The binder, a nanobody, covers a largely helical surface on a DUF721 domain-containing protein from a Thermotogota bacterium. Aromatic and aliphatic side chains lie there alongside acidic and polar ones.

Target sequence: MKRFSEVLDSLSFKNSVYEQLRVRMALEHWKDIAGDALARHSKFHDFAHGVLYFCCDDPLWLSEASFLKTQLISRINAVLGKELVKDIKFRRCRSD

Starting nanobody: QVQLVESGGGPVEAGGSLRLSCAASGRTSSIYSLAWFRQAPGKEREFLSVLRWDDGSTSIADSVKGRFTMSRDPAKITVYLQMNGLKPEDTAVYYCAANTLALRFGMYRERFVDDWGQGTQVTVSS

Co-folded model of the target and the binder:
Amino acid sequence: MKRFSEVLDSLSFKNSVYEQLRVRMALEHWKDIAGDALARHSKFHDFAHGVLYFCCDDPLWLSEASFLKTQLISRINAVLGKELVKDIKFRRCRSD
Amino acid sequence: QVQLVESGGGPVEAGGSLRLSCAASGRTSSIYSLAWFRQAPGKEREFLSVLRWDDGSTSIADSVKGRFTMSRDPAKITVYLQMNGLKPEDTAVYYCAANTLALRFGMYRERFVDDWGQGTQVTVSS
């Protein structure tokens, strides 16, 4: 009952940490994946529940990024060797 | 990274023709498209033509349509710009550019280019 559920939660947590690490390692190649122009204006923020979060500091790139999602997802998953990334979201970088 | 080297520029008389070359090297497998731009003194870089590498299809800016033609040599990862009917207004530095992403046509502007060549000068005299 709870023991089986607790085992599943533990495995899910370990898999989540593992996936987070795999994605961060793949993004060491972000410049190669996205090209220099987009890479200069974007930073990785987080990966959660199959969604990659980036911020973008260029409003023209930010407006275009939604049209690029499919090819970016495909390239990142190819580097990973698995279909771990399901979506990418771009937001304006905060100047904190 | 992709390295791009332009050649074939120089002085030419009005009405003349010139053929520019751009040779790509480095991580050439990452190239989705190659393009030609030009920059006249005091002006922004102007898009001229783009070639999609996988099928060789091209698009050319209205300002030079009918005079300029883009082509490729697939064996060498090289593109060409054939320029006919040259005018003094065509005097500029001509740049080769490369992109990794499949950009929409309106995105072929200086800020969205991944890699630039050093440029080759074309000077059209009367």

All structures and changes in binding here are computed predictions, and none is confirmed by measurement. Numbering is sequential along each chain and follows no antibody scheme.

The binder's CDR3 loop makes most of the starting contacts, while its R27 in CDR1 forms a salt bridge with target D32. Each candidate carries mutations in the parent sequence, the best binder so far, and replaces it only if predicted to bind better.

## Candidate 1

The mutations are A to S at position 102 and F to G at position 112. The alanine's backbone hydrogen-bonds to target Q71, and the phenylalanine rests against target L60 and W61. With this pair, predicted binding weakens greatly. No reliable placement emerges. Glycine removes the ring and loosens the backbone, a plausible cause, though the serine may contribute.

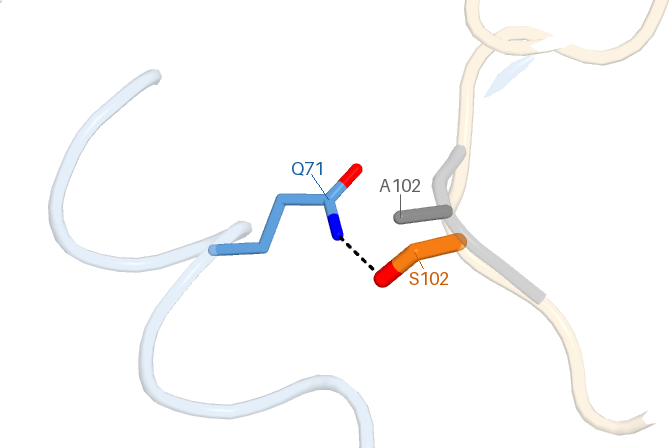
A to S at position 102 beside target Q71, with the old side chain gray, the new one orange and the target blue. In every panel, a dashed line is a polar contact in that particular model; the text counts only contacts that most of the models share.

## Candidate 2

Here T becomes S at position 100, whose backbone hydrogen-bonds to target R75. R becomes P at position 111, where arginine forms a salt bridge with target D58 and touches L60. Predicted affinity is compromised. Serine keeps its bond, while proline trades the arginine's contacts for a backbone bond to target W61. The lost charge pair may be the cost.

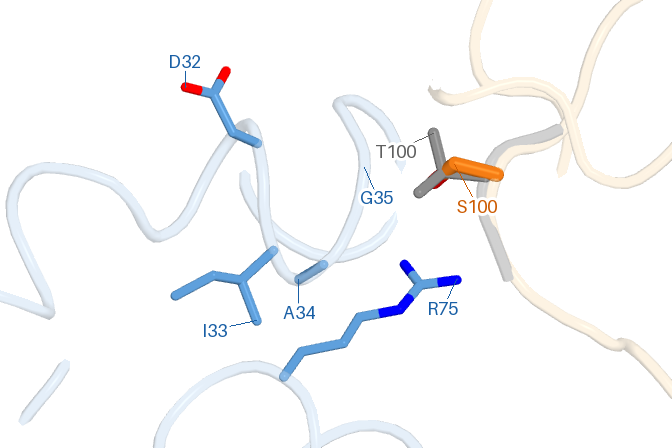
T to S at position 100, with target D32, G35 and R75.

## Candidate 3

This candidate changes L to M at position 34, which has no steady target contact, and R to K at position 104, which pairs with target E64 and lies against F67. It outperforms the parent sequence in predicted binding and replaces it. Lysine keeps both interactions, offering a positive tip for the acid and a hydrocarbon stem for the ring. Methionine makes no lasting contact, so the contacts do not explain the gain.

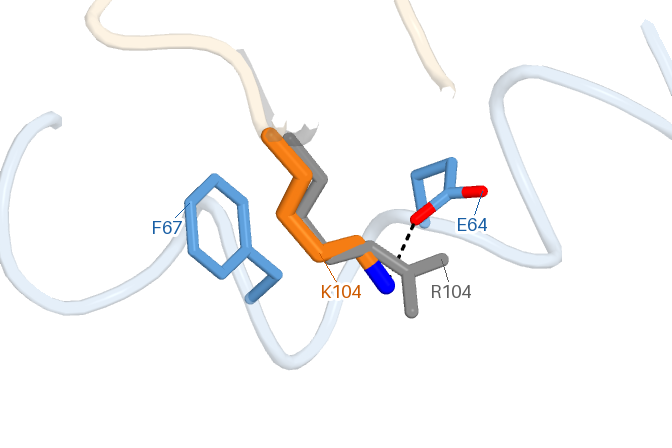
R to K at position 104, with target E64 and F67.

## Candidate 4

Both mutations lie in CDR2: D to A at position 54 and S to T at position 57. Neither old residue touches the target consistently. Swapped into the parent sequence, they boost predicted binding and are carried forward. The new residues also lack steady contacts, but binder T100 now meets target G35, and binder L101 leaves target L68. The benefit may be indirect, through loop shape or reduced negative charge.

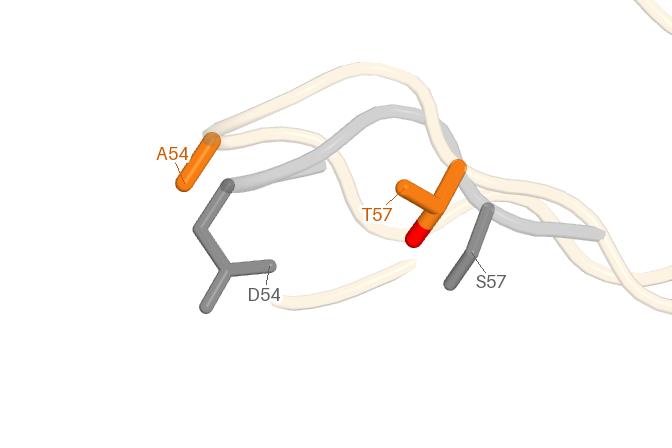
D to A at position 54 and S to T at position 57, with no target residue near enough to draw.

## Candidate 5

L changes to A at position 101, and V to P at position 113. The leucine nestles against target A34, W61 and Q71, while the valine grazes target A37. Predicted binding moves sharply downward, and the binder's placement is uncertain. Alanine probably leaves a hydrophobic gap, and proline may distort the loop.

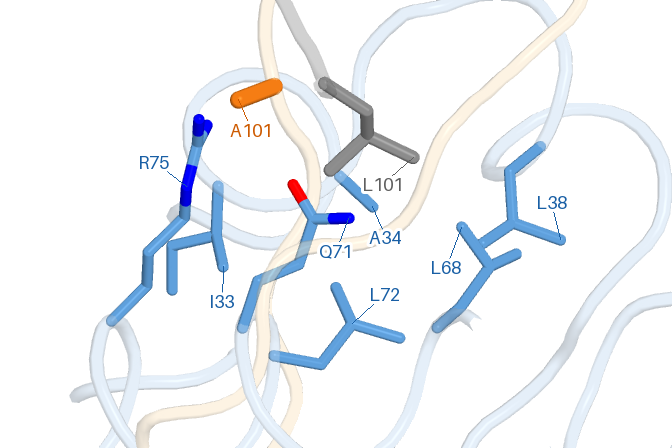
L to A at position 101, overlaid on the parent's pose, with target A34, L68 and Q71.

## Candidate 6

The mutations are L to Y at position 103 and D to V at position 114. The leucine brushes target F67, and the aspartate sits against target G35, hydrogen-bonding to the backbone of D36 and A37. With these changes, predicted binding is far weaker. No dependable pose results. Valine's side chain cannot make those hydrogen bonds, although tyrosine's bulk could also interfere.

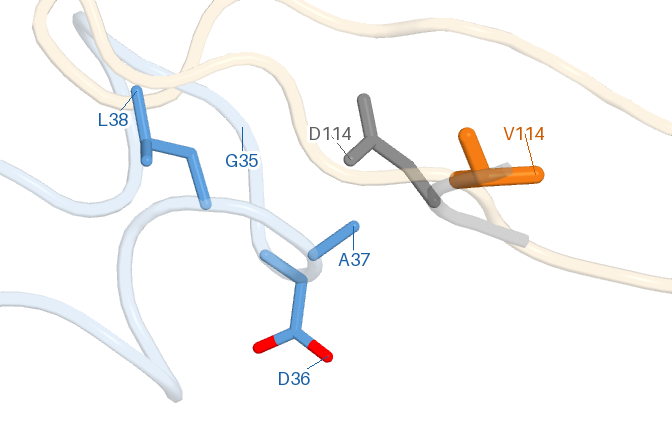
D to V at position 114, overlaid on the parent's pose, with target G35, D36 and A37.

## Candidate 7

R becomes Y at position 111, and F becomes L at position 112. The arginine pairs with target D58 and touches L60, while the phenylalanine covers target L60, W61 and E64. Expected affinity is severely compromised, with no settled binding position. Tyrosine lacks the charge and leucine lacks the flat ring, so either could undermine this patch.

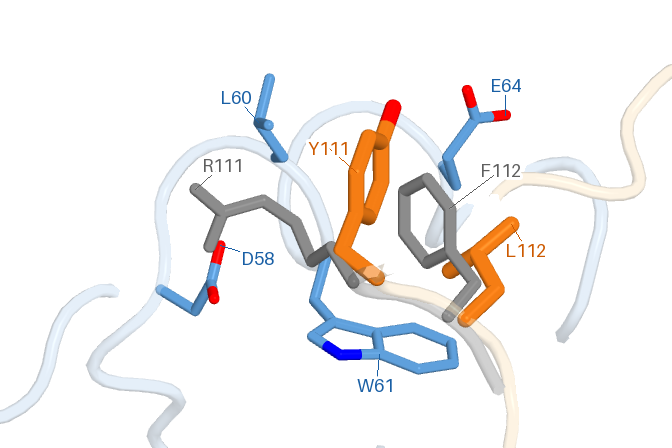
R to Y at position 111 and F to L at position 112, overlaid on the parent's pose, with target D58, L60, W61 and E64.

## Candidate 8

This candidate combines T to S at position 100 with K to R at position 104. The threonine contacts target G35 and R75, and the lysine engages target E64 and F67. It falls far below the parent sequence in predicted binding. Serine retains the R75 bond but loses G35, and binder M107 leaves target F67. Arginine keeps lysine's contacts and adds a backbone bond to E64. Threonine's methyl group may matter, but these modest shifts hardly explain so large a drop.

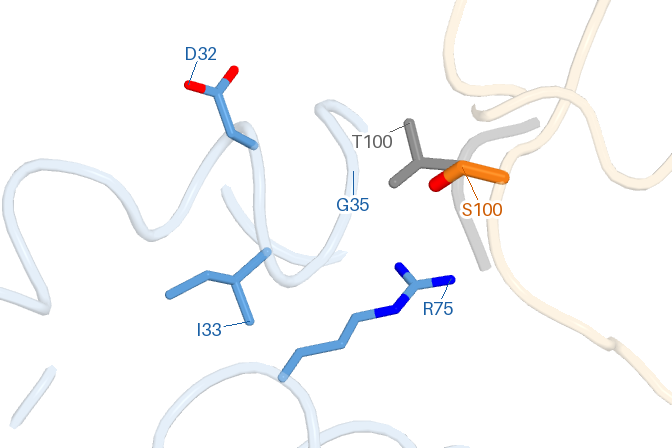
T to S at position 100, with target I33, G35 and R75.

## Candidate 9

T changes to Y at position 100, beside target G35 and R75. M changes to F at position 107, where methionine spans target W61, E64, F67 and L68. Introduced into the parent sequence, the pair greatly impairs predicted binding. Tyrosine preserves threonine's contacts, but phenylalanine finds no steady partner, and binder K104 loses its salt bridge to target E64. A rigid ring may fit poorly where flexible methionine lies.

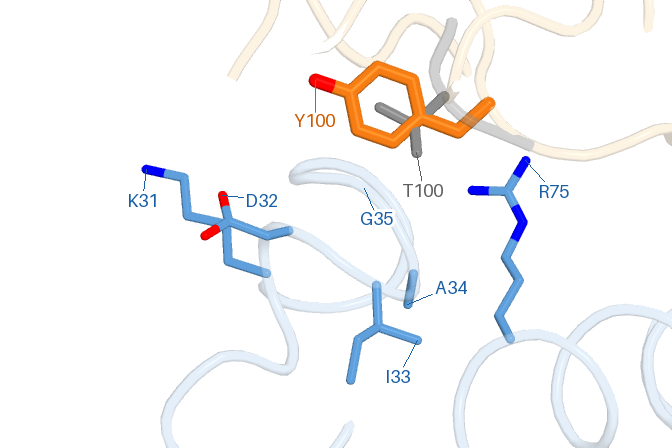
T to Y at position 100, with target D32, G35 and R75.

## Candidate 10

The mutations are L to I at position 103 and V to F at position 113, whose old residues only skim target F67 and A37, respectively. The predicted direction of binding is downward. Both replacements remain peripheral, yet binder K104 exchanges its salt bridge with target E64 for a backbone bond, and binder M107 leaves E64. Changes at the edge apparently can disturb neighboring contacts.

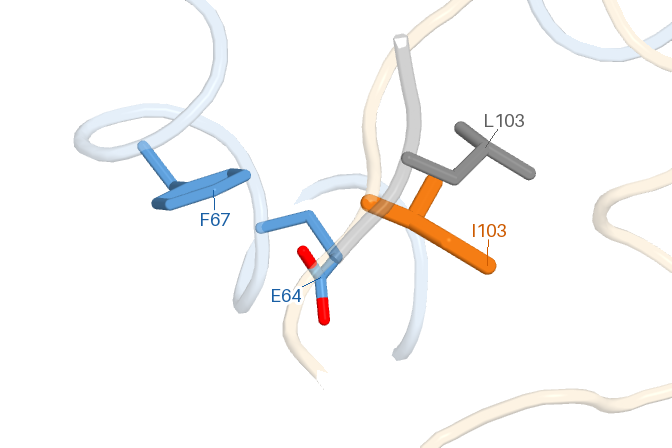
L to I at position 103, with target E64 and F67.

## Candidate 11

Y becomes W at position 32 in CDR1, where tyrosine lightly touches target R75. A becomes Q at position 102, whose backbone bonds to target Q71. With these mutations, modelled binding weakens substantially. Both contacts persist, while binder M107 loses target F67. The larger side chains gain nothing, but the size of the decline is unexplained.

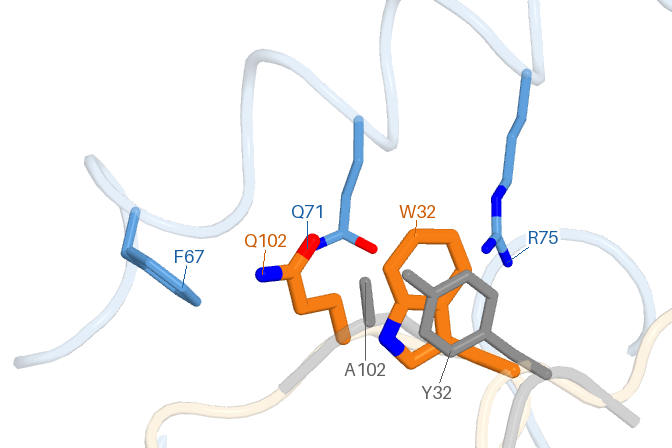
A to Q at position 102 and Y to W at position 32, with target F67, Q71 and R75.

## Candidate 12

Here L changes to K at position 103, at the edge of target F67. K changes to D at position 104, where lysine pairs with target E64 and leans on F67. Predicted affinity is much lower, and the pose is unresolved. Aspartate would put a negative charge near E64, making repulsion a likely contributor.

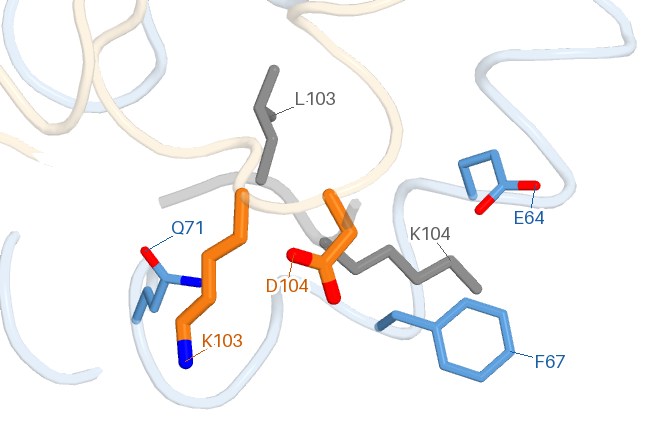
K to D at position 104 and L to K at position 103, with target E64, F67 and Q71.

## Candidate 13

This candidate pairs L to F at position 101 with K to R at position 104. The leucine touches target A34, W61 and Q71, and the lysine touches target E64 and F67. It badly underperforms the parent sequence in predicted binding. Arginine retains the salt bridge. Phenylalanine leaves W61 and reaches target L68, L72 and R75, while the bond from binder A102 to Q71 and the bridge from binder R27 to target D32 disappear. The ring may be displacing the binder.

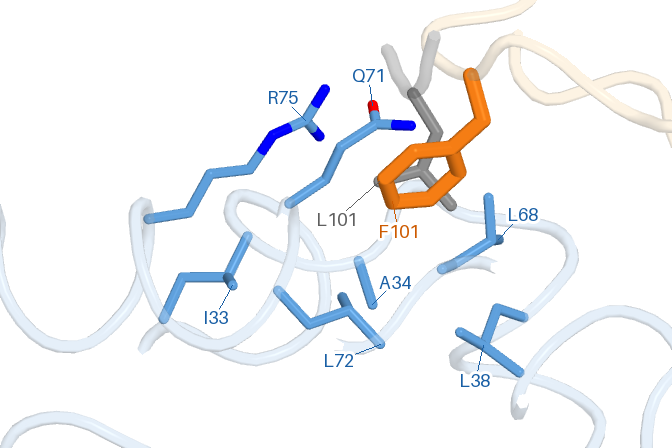
L to F at position 101, with target A34, L68, Q71, L72 and R75.

## Candidate 14

T becomes V at position 100, next to target G35 and R75. F becomes H at position 112, which rests on target L60, W61 and E64. Placed in the parent sequence, these mutations severely impair computed binding. No trustworthy pose appears. Histidine is probably too polar for this patch, though losing threonine's hydroxyl could also matter.

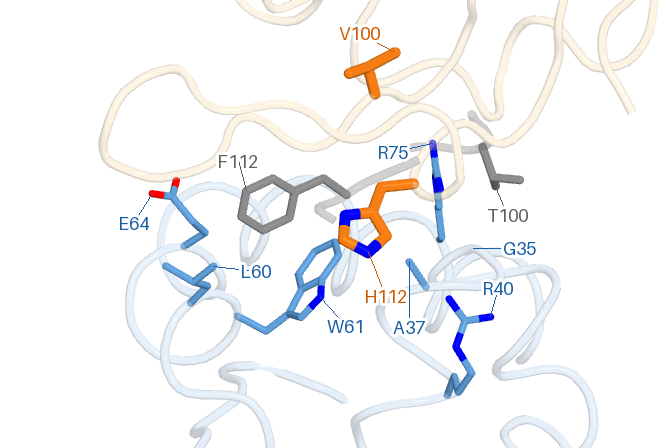
F to H at position 112 and T to V at position 100, with target G35, L60, W61 and R75.

## Candidate 15

The mutations are A to L at position 102, which bonds through its backbone to target Q71, and K to A at position 104, which engages target E64 and F67. Predicted binding heads steeply downward. Leucine keeps the backbone bond and alanine still touches F67, but the E64 salt bridge is gone, and binder M107 leaves F67. The missing positive charge is a likely factor.

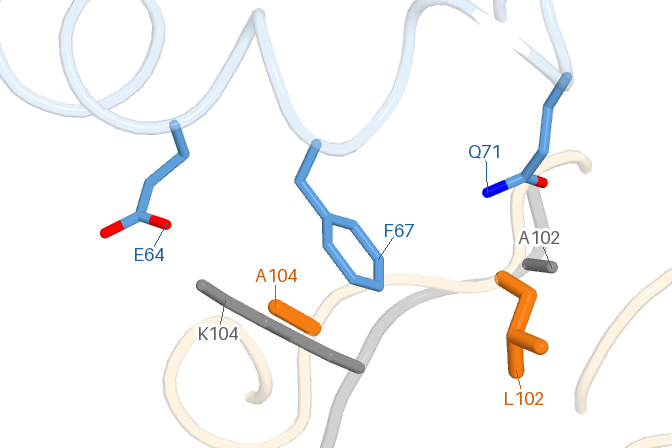
A to L at position 102 and K to A at position 104, with target E64, F67 and Q71.

## Candidate 16

L changes to F at position 101, against target A34, W61 and Q71, and V changes to W at position 113, which grazes target A37. With this combination, predicted binding drops greatly. Tryptophan only brushes target A37 and R40. Phenylalanine again spreads toward target L72 and R75, binder A102 again loses its bond to Q71, and binder K104 loses its salt bridge. The repetition suggests that the ring is too bulky.

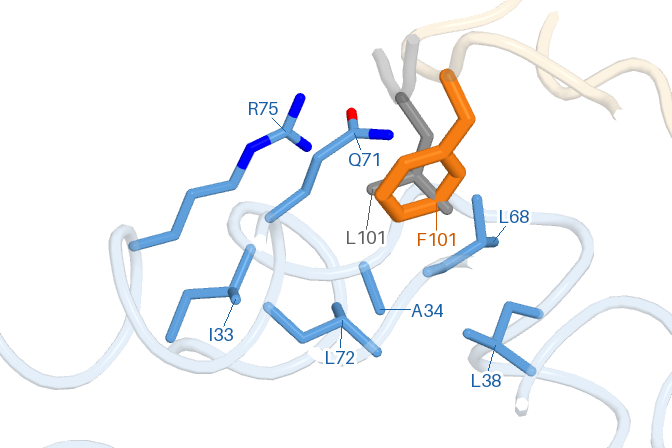
L to F at position 101, with target A34, L68, L72 and R75.

## Candidate 17

M becomes Y at position 107, and D becomes N at position 114. The methionine spans target W61, E64, F67 and L68, while the aspartate touches target G35 and bonds to the D36 and A37 backbone. Expected affinity is heavily compromised. Tyrosine, like phenylalanine, makes no steady contact, and binder K104 again loses its salt bridge. Asparagine keeps G35 and D36 but loses A37, perhaps because its amide replaces one of the acid's accepting oxygens.

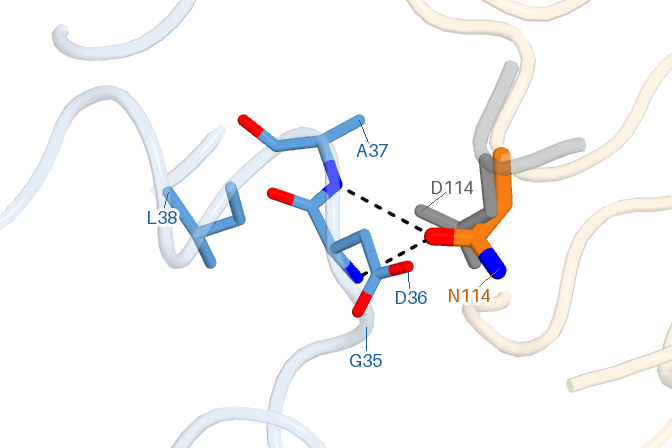
D to N at position 114, with target G35, D36 and A37.

## Candidate 18

This candidate changes L to H at position 101, beside target A34, W61 and Q71, and K to M at position 104, beside target E64 and F67. It trails the parent sequence by a wide margin in predicted binding and cannot be placed reliably. Histidine brings polarity into a largely hydrophobic site, and methionine cannot form the salt bridge. Either may be responsible.

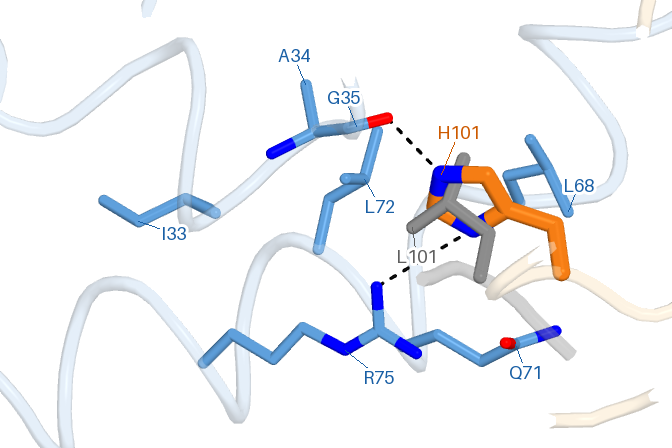
L to H at position 101, with target A34, L68 and Q71.

## The best design

Candidate 4 is the best overall, carrying L to M at position 34, D to A at position 54, S to T at position 57 and R to K at position 104. It is predicted to bind far better than the starting nanobody, with moderate confidence in the modelled interface.

Final sequence: QVQLVESGGGPVEAGGSLRLSCAASGRTSSIYSMAWFRQAPGKEREFLSVLRWADGTTSIADSVKGRFTMSRDPAKITVYLQMNGLKPEDTAVYYCAANTLALKFGMYRERFVDDWGQGTQVTVSS

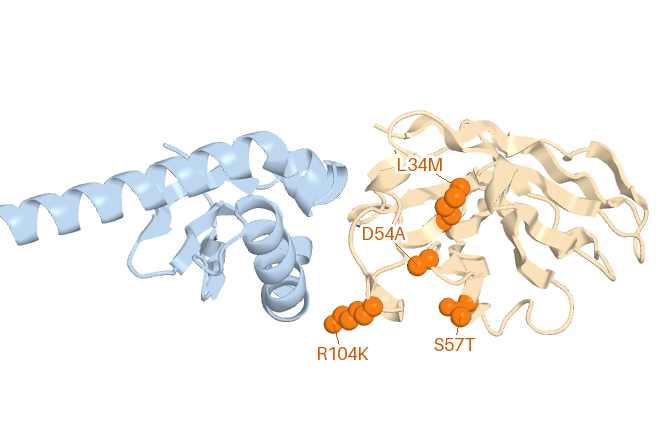
The final complex, with the target pale blue, the binder pale orange and the side chains that differ from the start as orange spheres.

## What the target wants

Mutations came in pairs, so preferences at single positions are inferences. The predictions favor hydrophobic side chains of particular shapes around target W61: leucine at binder position 101, flexible methionine at 107 and phenylalanine at 112. They also favor positive charges opposite the target's acids, with binder K104 at E64, R111 at D58 and R27 at D32, although R27 is never varied.

Binder D114 suits the target backbone at D36 and A37. Binder T100 and A102 supply backbone bonds to target R75 and Q71, and no tested replacement appears in an improved candidate.

The predictions argue against rings at binder positions 101 and 107, smaller or polar residues at 112, loss of charge at 104, 111 or 114, and added bulk at 113. They favor preserving the CDR3 contacts while exploring modest changes at 104 and away from the interface, as at binder positions 34, 54 and 57.